# Side-chain swaps in a nanobody directed at a TrmH family RNA methyltransferase

The target was a TrmH family RNA methyltransferase, or possibly one domain of it, from bacteria of the candidate phyla.

Target sequence: MIPIALILDNIRSTYNVGSILRTADCFGVQEIFFSGYTPYPISKADRRMPHIAKKLHEQIAKTALGAESTLPFSVFDTIATAIDAAQSAGYKIIGIEQDTNSIPLDSYSFTQPSALILGNELDGVNTWTKSRCDVILEIEQYGTKESLNVANAAAIALYTTRTKT

The site comprised a helix running through Thr81, Asp84, Ala85, Gln87, Ser88 and Ala89, neighbouring strands bearing Glu31, Phe33, Ser74 and Phe76, and loops containing Pro72, Thr78 and Tyr91. The binder was a 121-residue nanobody, numbered sequentially rather than by an antibody scheme.

Starting nanobody: QVQLVESGGGLVQAGGSLRLSCAASGFTYKIILMAWYRQAPGKEREWVAAIYDDTPPTRYADSVKGRFTISRDNAKNTVYLQMNSLKPEDTAVYYCNVLSDITKLSSTRYWGQGTQVTVSA

Predicted complex (target, then binder):
């Protein structure tokens, strides 16, 4: 089973974060890289105000259902640092987003340790971040161009990491 | 100001062992992650192993798993690579890599100059 990590960049909703963490645990994700303003569970050397950290942790736990305590994670102020850390930890950088240079997710084979970037609920993965990706994978949509909820996109991508090896 | 000094390289017969060290100095901010890379002649630099300051777990490239062990001594700001059961294919220049904050909002990766490891058949 190849190592898969997630980079969660500027995700707004604690509900979405908790759902992603639960799904990540189910698919054996190696670790989570939090970046930007993405809320994250209480950490050992947490620098947030204790009441804020506790509130966010409890909100995430409502949908993560314990995964917030079992998954290893690291926290970064910027996506640039999160990408650097993932690269130094040996992961290929993969964006999950629509792009003119994207490859269909369903046609891609996961043969190397990979970190998947999931972006903001409204803005997705920005242009600079896409330029740092080794490859960008796109989930084909057949309807009227509705975007997928980021937690649902994560679930589809993670499922494919275990079936398209 | 910031310096990474690798040592411990050398010539060794196949099946032998070496221990590489990388001493990090001049860092003002927290070191986030330390890693080893290697580059064989005519090949691209490849990742070997990584260790975090805290969590997550250490990681290894498949080609070295079970033979190499990465560790760190935080008191000395030094990362080690214990290389056992060496093969000729392990012949390369081994580079230390450190990810560190440079401000509260930014970071960068630093590279050492490398240490040569040569494994004879």

Every structure, and every gain, loss or lack of change described here, was computed rather than measured. Swapped residues always belong to the nanobody, and the residues they touch to the target.

## Trial 1: Lys52, Glu54 and Arg104

This trial put lysine in place of Tyr52, glutamate in place of Asp54 and arginine in place of Lys104. Tyr52, in CDR2, had hydrogen-bonded to Glu31, while Asp54 grazed Lys44 and Lys104 grazed Asp77. The combination was predicted to be severely damaging, leaving no reliable binding pose. Lysine may have been a poor substitute for the largely nonpolar ring, although no swap was isolated.

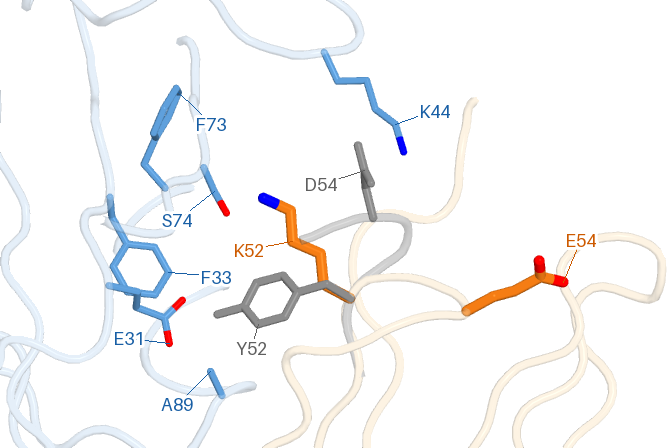
Lysine in place of Tyr52 and glutamate in place of Asp54, overlaid on the earlier pose near target Glu31, Phe33 and Lys44, with old side chains gray, new ones orange and target residues blue. Each close-up shows one of several predicted models, with close polar atoms joined by dashes; the text follows the consensus of the predictions, so the two can differ.

## Trial 2: Asp57, Ala59 and Phe105

Aspartate was introduced in place of Pro57, alanine in place of Arg59 and phenylalanine in place of Leu105. Pro57 had rested on Pro72, Arg59 had hydrogen-bonded to Tyr91 and the Ala89 backbone, and Leu105 had brushed Asp77 and Thr78. Predicted binding weakened sharply, and no credible pose remained. Alanine cannot make arginine's side-chain hydrogen bonds, and aspartate brought negative charge near target Glu31; either could have contributed.

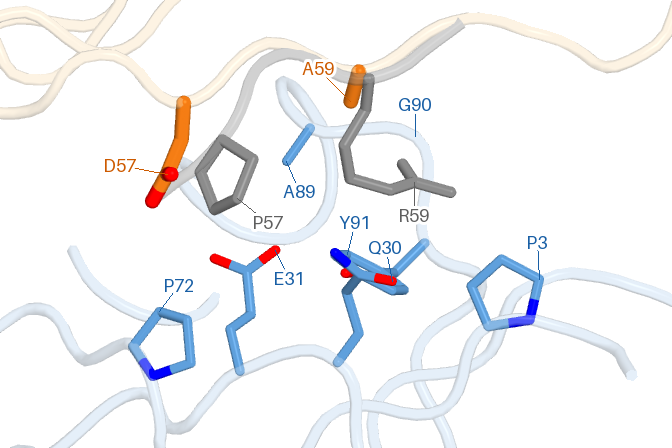
Alanine in place of Arg59 and aspartate in place of Pro57, overlaid on the earlier pose near target Glu31, Pro72, Ala89 and Tyr91.

## Trial 3: Gln107

Glutamine was tried in place of Ser107, a CDR3 residue that lay against Thr81 and hydrogen-bonded to it. This swap alone was predicted to be highly damaging, and the complex could not be modelled with confidence. A longer side chain may not have fitted so close to the target helix.

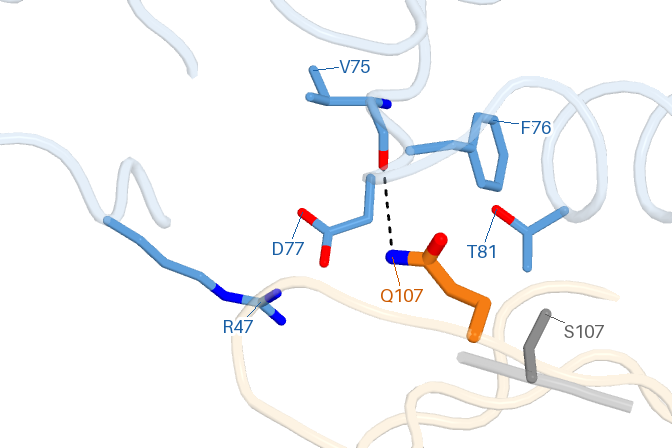
Glutamine in place of Ser107, with target Phe76, Asp77 and Thr81.

## Trial 4: Phe56, Asn105 and Leu107

The next variant had phenylalanine in place of Pro56, asparagine in place of Leu105 and leucine in place of Ser107. Pro56 had leaned on Glu31 and Pro72, Leu105 had skimmed Asp77 and Thr78, and Ser107 had bonded to Thr81. The set was predicted to weaken binding greatly and gave no dependable pose. Enlarging residue 107 was again a plausible cause, though the other swaps confounded it.

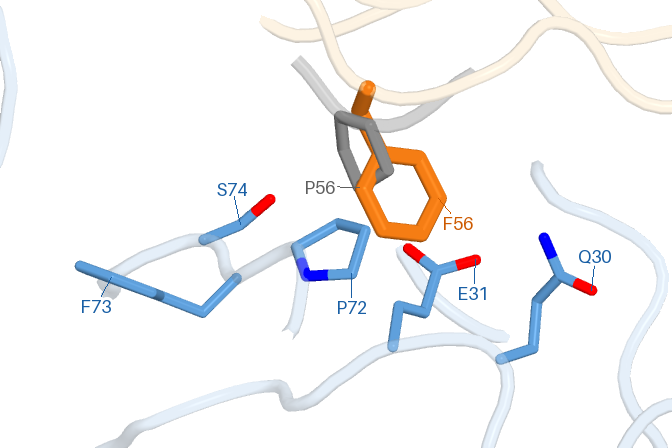
Phenylalanine in place of Pro56, overlaid on the earlier pose near target Glu31, Pro72 and Phe73.

## Trial 5: Ala55

Alanine was tested in place of Thr55, which sat in CDR2 in slight contact with Phe73 and Ser74. The prediction was severe damage, with no trustworthy pose. Such faint contacts did not explain so large an effect.

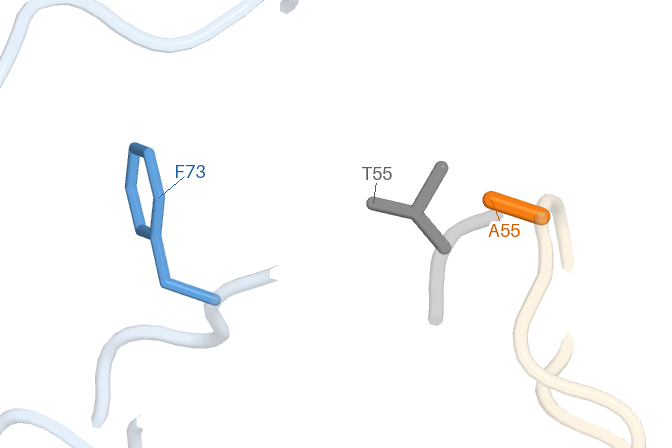
Alanine in place of Thr55, with target Phe73.

## Trial 6: Leu32

This variant carried leucine in place of Ile32, the CDR1 residue packed against Phe76. The swap was predicted to be advantageous, and it entered the best design so far. Leu32 only grazed Phe76 and Thr81, and binder Pro56 lost its packing against Glu31 and Pro72. Hydrophobic character was preserved, but the contacts did not account for the gain.

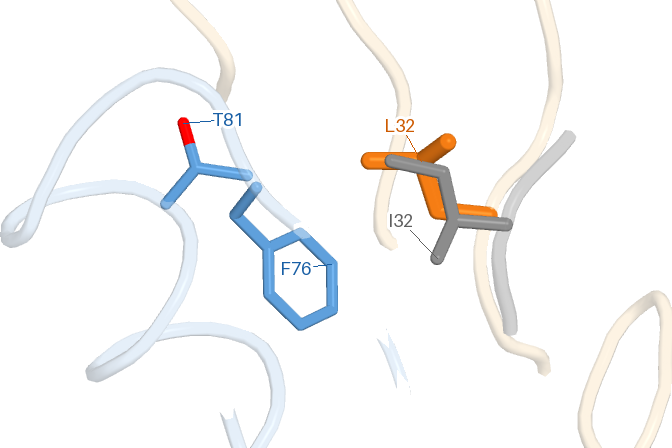
Leucine in place of Ile32, with target Phe76 and Thr81.

## Trial 7: Arg104

Arginine was examined alone in place of Lys104, which brushed Asp77 from CDR3. It was predicted to be tolerated, without benefit, and was not kept. The same light contact persisted, as might be expected when a peripheral residue retains its charge.

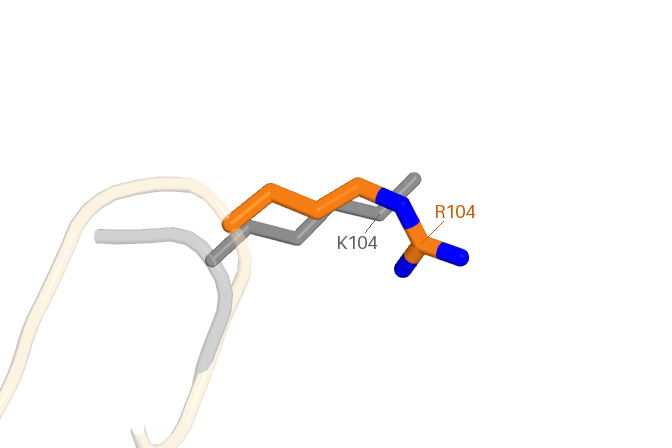
Arginine in place of Lys104, with no target residue near enough to draw.

## Trial 8: Asn33, Leu54 and Ser108

The swaps were asparagine in place of Leu33, leucine in place of Asp54 and serine in place of Thr108. Leu33 had packed against Ala85 and Ser88, Asp54 had no stable partner, and Thr108 had grazed Asp84. Together they were predicted to be very damaging, and no convincing pose emerged. A polar amide at 33 may have suited the helix face poorly, but its effect was not separated from the others.

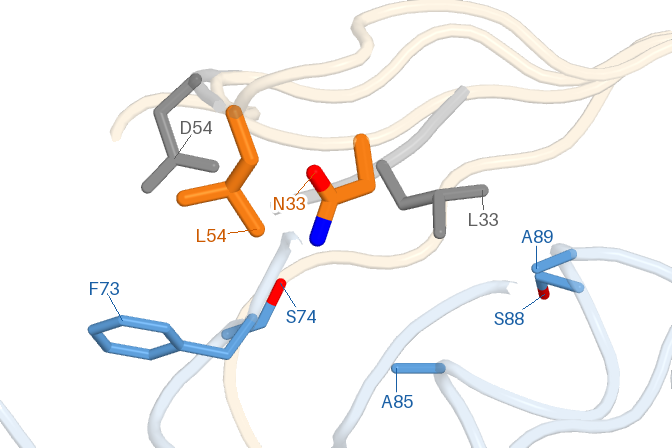
Asparagine in place of Leu33 and leucine in place of Asp54, overlaid on the earlier pose near target Ser74, Ala85, Ser88 and Ala89.

## Trial 9: Val53, Leu101 and Tyr105

Valine went in place of Asp53, leucine in place of Asp101 and tyrosine in place of Leu105. Neither aspartate had touched the target consistently, and Leu105 had only brushed Thr78. The trio was predicted to strengthen binding and was carried forward.

Tyr105 packed against Thr78 and hydrogen-bonded to it through its own backbone, Leu101 grazed Thr81, and Val53 had no steady contact. Elsewhere, binder Tyr52 gained packing against Phe33, Leu33 shifted from Ala85 to Ala89, and Ser107 bonded to Asp84, while framework Tyr37 and CDR3 Asn97 lost their hydrogen bonds to the helix. Closer CDR3 contact, or less negative charge facing a site with acidic residues, may have helped.

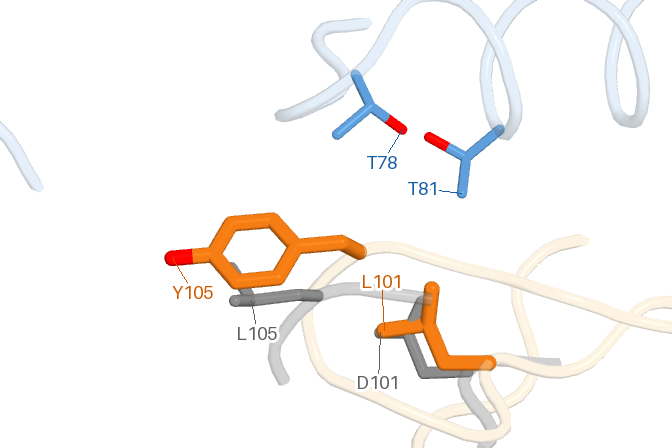
Tyrosine in place of Leu105 and leucine in place of Asp101, with target Thr78 and Thr81.

## Trial 10: Gln54, Val57 and Arg104

This trial combined glutamine in place of Asp54, valine in place of Pro57 and arginine in place of Lys104. Asp54 had no lasting contact, Pro57 lay lightly against Glu31 and Pro72, and Lys104 skimmed Asp77. Predicted binding was essentially unchanged, so none was retained. Gln54 and Val57 found no steady partner, and Arg104 still grazed Asp77. Binder Tyr52 traded packing against Glu31 for Ala89, and Leu33 regained Ala85, apparently to no net effect.

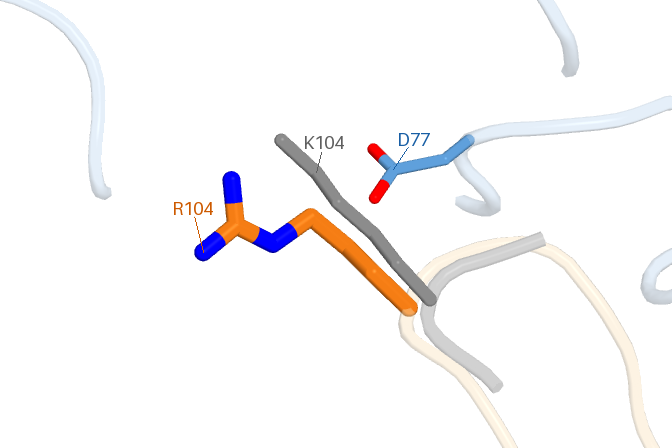
Arginine in place of Lys104, with target Asp77.

## Trial 11: Gln54

Glutamine in place of Asp54, which lacked a stable target contact, was then tested by itself. It was predicted to weaken binding and was discarded. Gln54 also lacked a partner, so any explanation, such as altered CDR2 shape, lay outside the direct contacts.

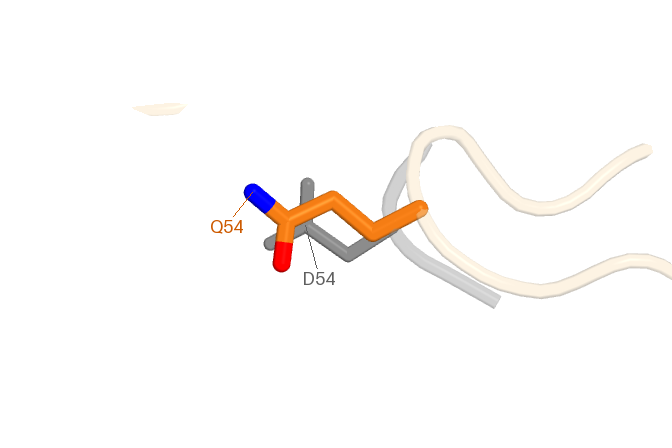
Glutamine in place of Asp54, with no target residue within drawing range.

## Trial 12: Leu52, Ser55 and Val57

CDR2 received leucine in place of Tyr52, serine in place of Thr55 and valine in place of Pro57. Tyr52 had bonded to Glu31 and packed against it and Phe33, Thr55 had bonded to Ser74, and Pro57 had brushed Glu31 and Pro72. The swaps were predicted to be advantageous, and the variant became the best design so far.

Val57 now packed against Glu31 and Pro72. Leu52 made light contact with Glu31, Phe33, Ser74 and Ala89, as did Ser55 with Pro72, Phe73 and Ser74. The old hydrogen bonds were thus dispensable in this setting. Since valine had made no steady contact in trial 10, its smaller neighbours may have let it settle closer.

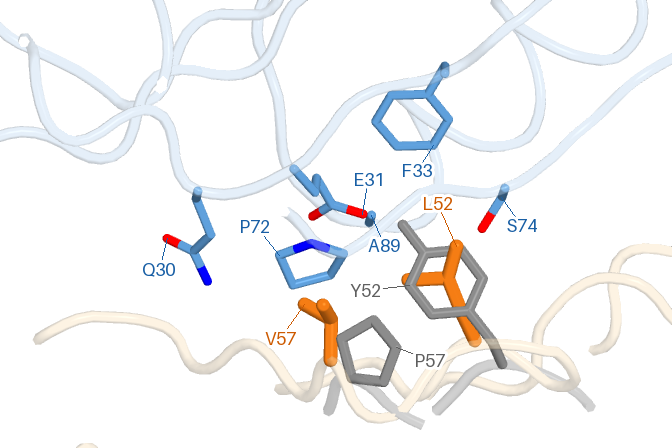
Leucine in place of Tyr52 and valine in place of Pro57, with target Glu31, Phe33, Pro72 and Ala89.

## Trial 13: Arg104

Arginine in place of Lys104, still grazing Asp77, was tested on the updated design. The predicted effect was neutral, and lysine stayed. Arginine kept the same faint contact, suggesting little preference between these basic side chains.

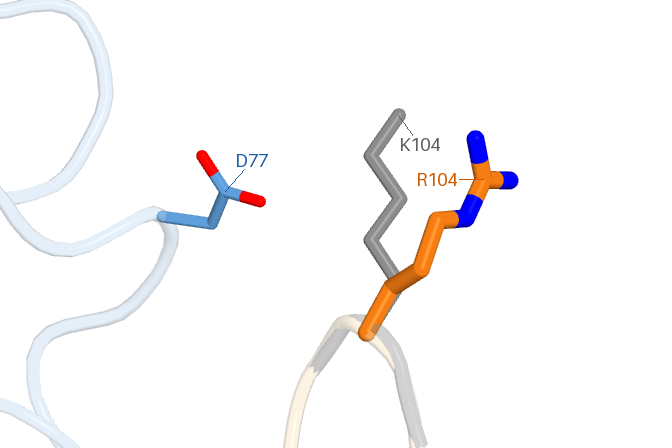
Arginine in place of Lys104, beside target Asp77.

## Trial 14: Val33

Valine was introduced in place of Leu33, which rested on Ser88 and Ala89. This swap was predicted to strengthen binding and was adopted. Val33 packed against Ala85 and Ser88, and new packing appeared between binder Ala50 and Ala89, binder Pro56 and Pro72, and binder Leu99 and Ser88. A shorter, still nonpolar side chain probably let the surrounding surfaces close together.

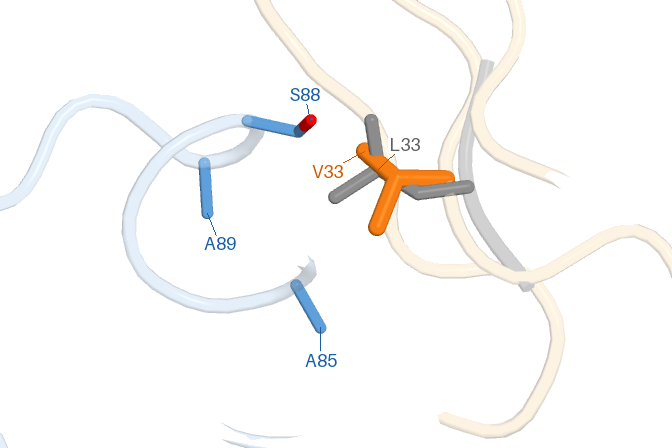
Valine in place of Leu33, with target Ala85, Ser88 and Ala89.

## Trial 15: Phe52, Lys55 and Gly106

This variant had phenylalanine in place of Leu52, lysine in place of Ser55 and glycine in place of Ser106. Leu52 had packed against Phe33, Ser55 had skimmed Pro72, Phe73 and Ser74, and Ser106 had grazed Thr81. The combination was predicted to be damaging and was dropped.

Phe52 reached Glu31, Phe33 and Ala89, Lys55 hydrogen-bonded to Ser74 and the Phe73 backbone, and Gly106 still grazed Thr81. Binder Tyr105 also gained contact with Asp77. However, binder Ala50, Pro56 and Val57 lost packing against Ala89, Pro72 and Glu31, respectively. The larger side chains may have made their contacts at their neighbours' expense.

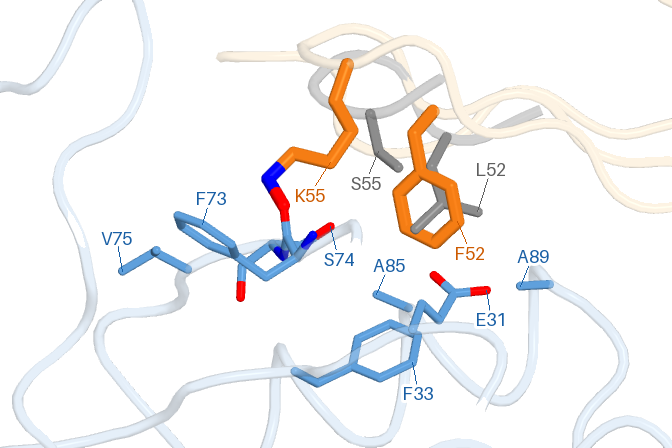
Phenylalanine in place of Leu52 and lysine in place of Ser55, with target Glu31, Phe33, Phe73, Ser74 and Ala89.

## Trial 16: Tyr59

Tyrosine was tried in place of Arg59, which hydrogen-bonded to Tyr91 and the Ala89 backbone and packed against Tyr91 and Pro113. The swap was predicted to weaken binding drastically, leaving no reliable pose. Like alanine, tyrosine lacks the flexible reach and guanidinium donors that probably anchored this end of the helix.

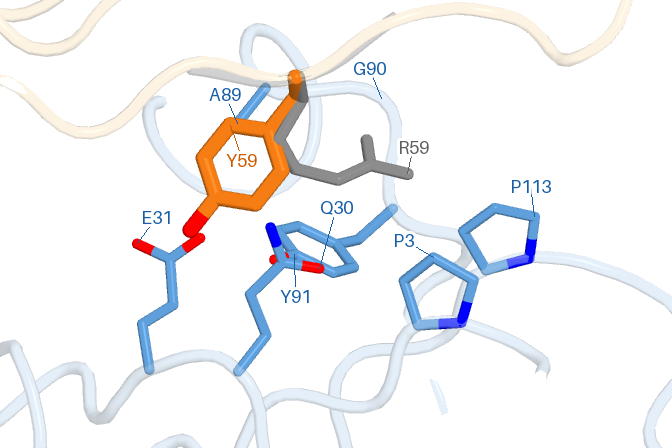
Tyrosine in place of Arg59, overlaid on the earlier pose near target Ala89, Tyr91 and Pro113.

## Trial 17: Arg105

Arginine was tested in place of Tyr105, which packed against Thr78 and bonded to it through the binder backbone. It was predicted to be tolerated but offered no gain, so tyrosine remained. Arg105 preserved both interactions, implying that they did not require an aromatic ring.

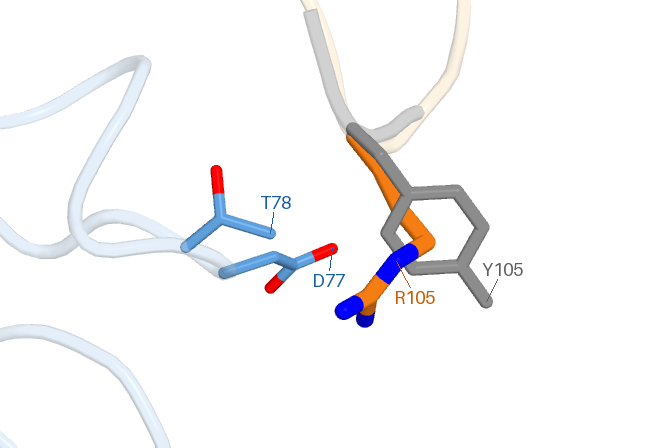
Arginine in place of Tyr105, with target Asp77 and Thr78.

## The resulting design and the target's preferences

The best design overall came from trial 14 and carried Leu32, Val33, Leu52, Val53, Ser55, Val57, Leu101 and Tyr105. Its interface was modelled with confidence, and its predicted binding was far stronger than that of the starting nanobody.

Final nanobody: QVQLVESGGGLVQAGGSLRLSCAASGFTYKILVMAWYRQAPGKEREWVAAILVDSPVTRYADSVKGRFTISRDNAKNTVYLQMNSLKPEDTAVYYCNVLSLITKYSSTRYWGQGTQVTVSA

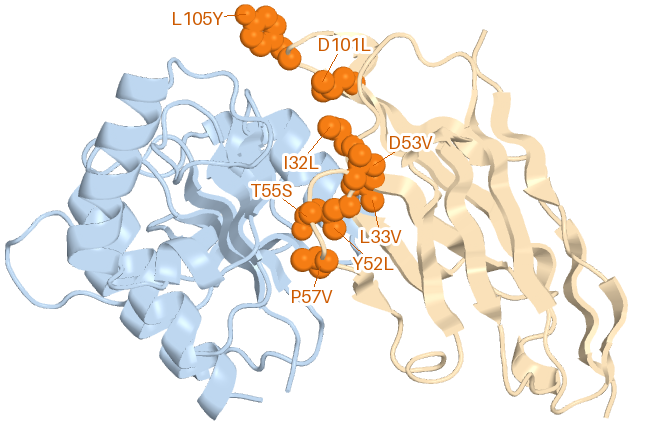
The whole final complex, with the target pale blue, the nanobody pale orange and side chains differing from the start as orange spheres.

The predictions favored compact nonpolar packing flanked by hydrogen bonds. On the target helix, binder Val33, Ala50, Leu99 and Leu101 covered the surface from Thr81 to Ala89. Over the strands and adjoining loops, binder Leu32 met Phe76, Leu52 met Phe33, and Pro56 and Val57 met Pro72. Of these choices, only Leu32 and Val33 were shown individually to improve the prediction.

The favored polar residues were arginine at 59, bonding to target Ala89 and Tyr91, and a small serine at 107, bonding to target Asp84. Binder Trp47 and Arg109 also hydrogen-bonded to the helix, but were never varied. Position 105 accepted tyrosine or arginine against target Thr78, and position 104 either lysine or arginine.

The predictions argued against replacing Arg59, enlarging Ser107, and using alanine at 55 or glutamine at 54. Less certainly, because these swaps came in groups, they disfavored a polar residue at 33 and added bulk at 52, 55 and 56. Extra hydrogen bonds did not ensure better predicted binding when neighbouring packing was lost.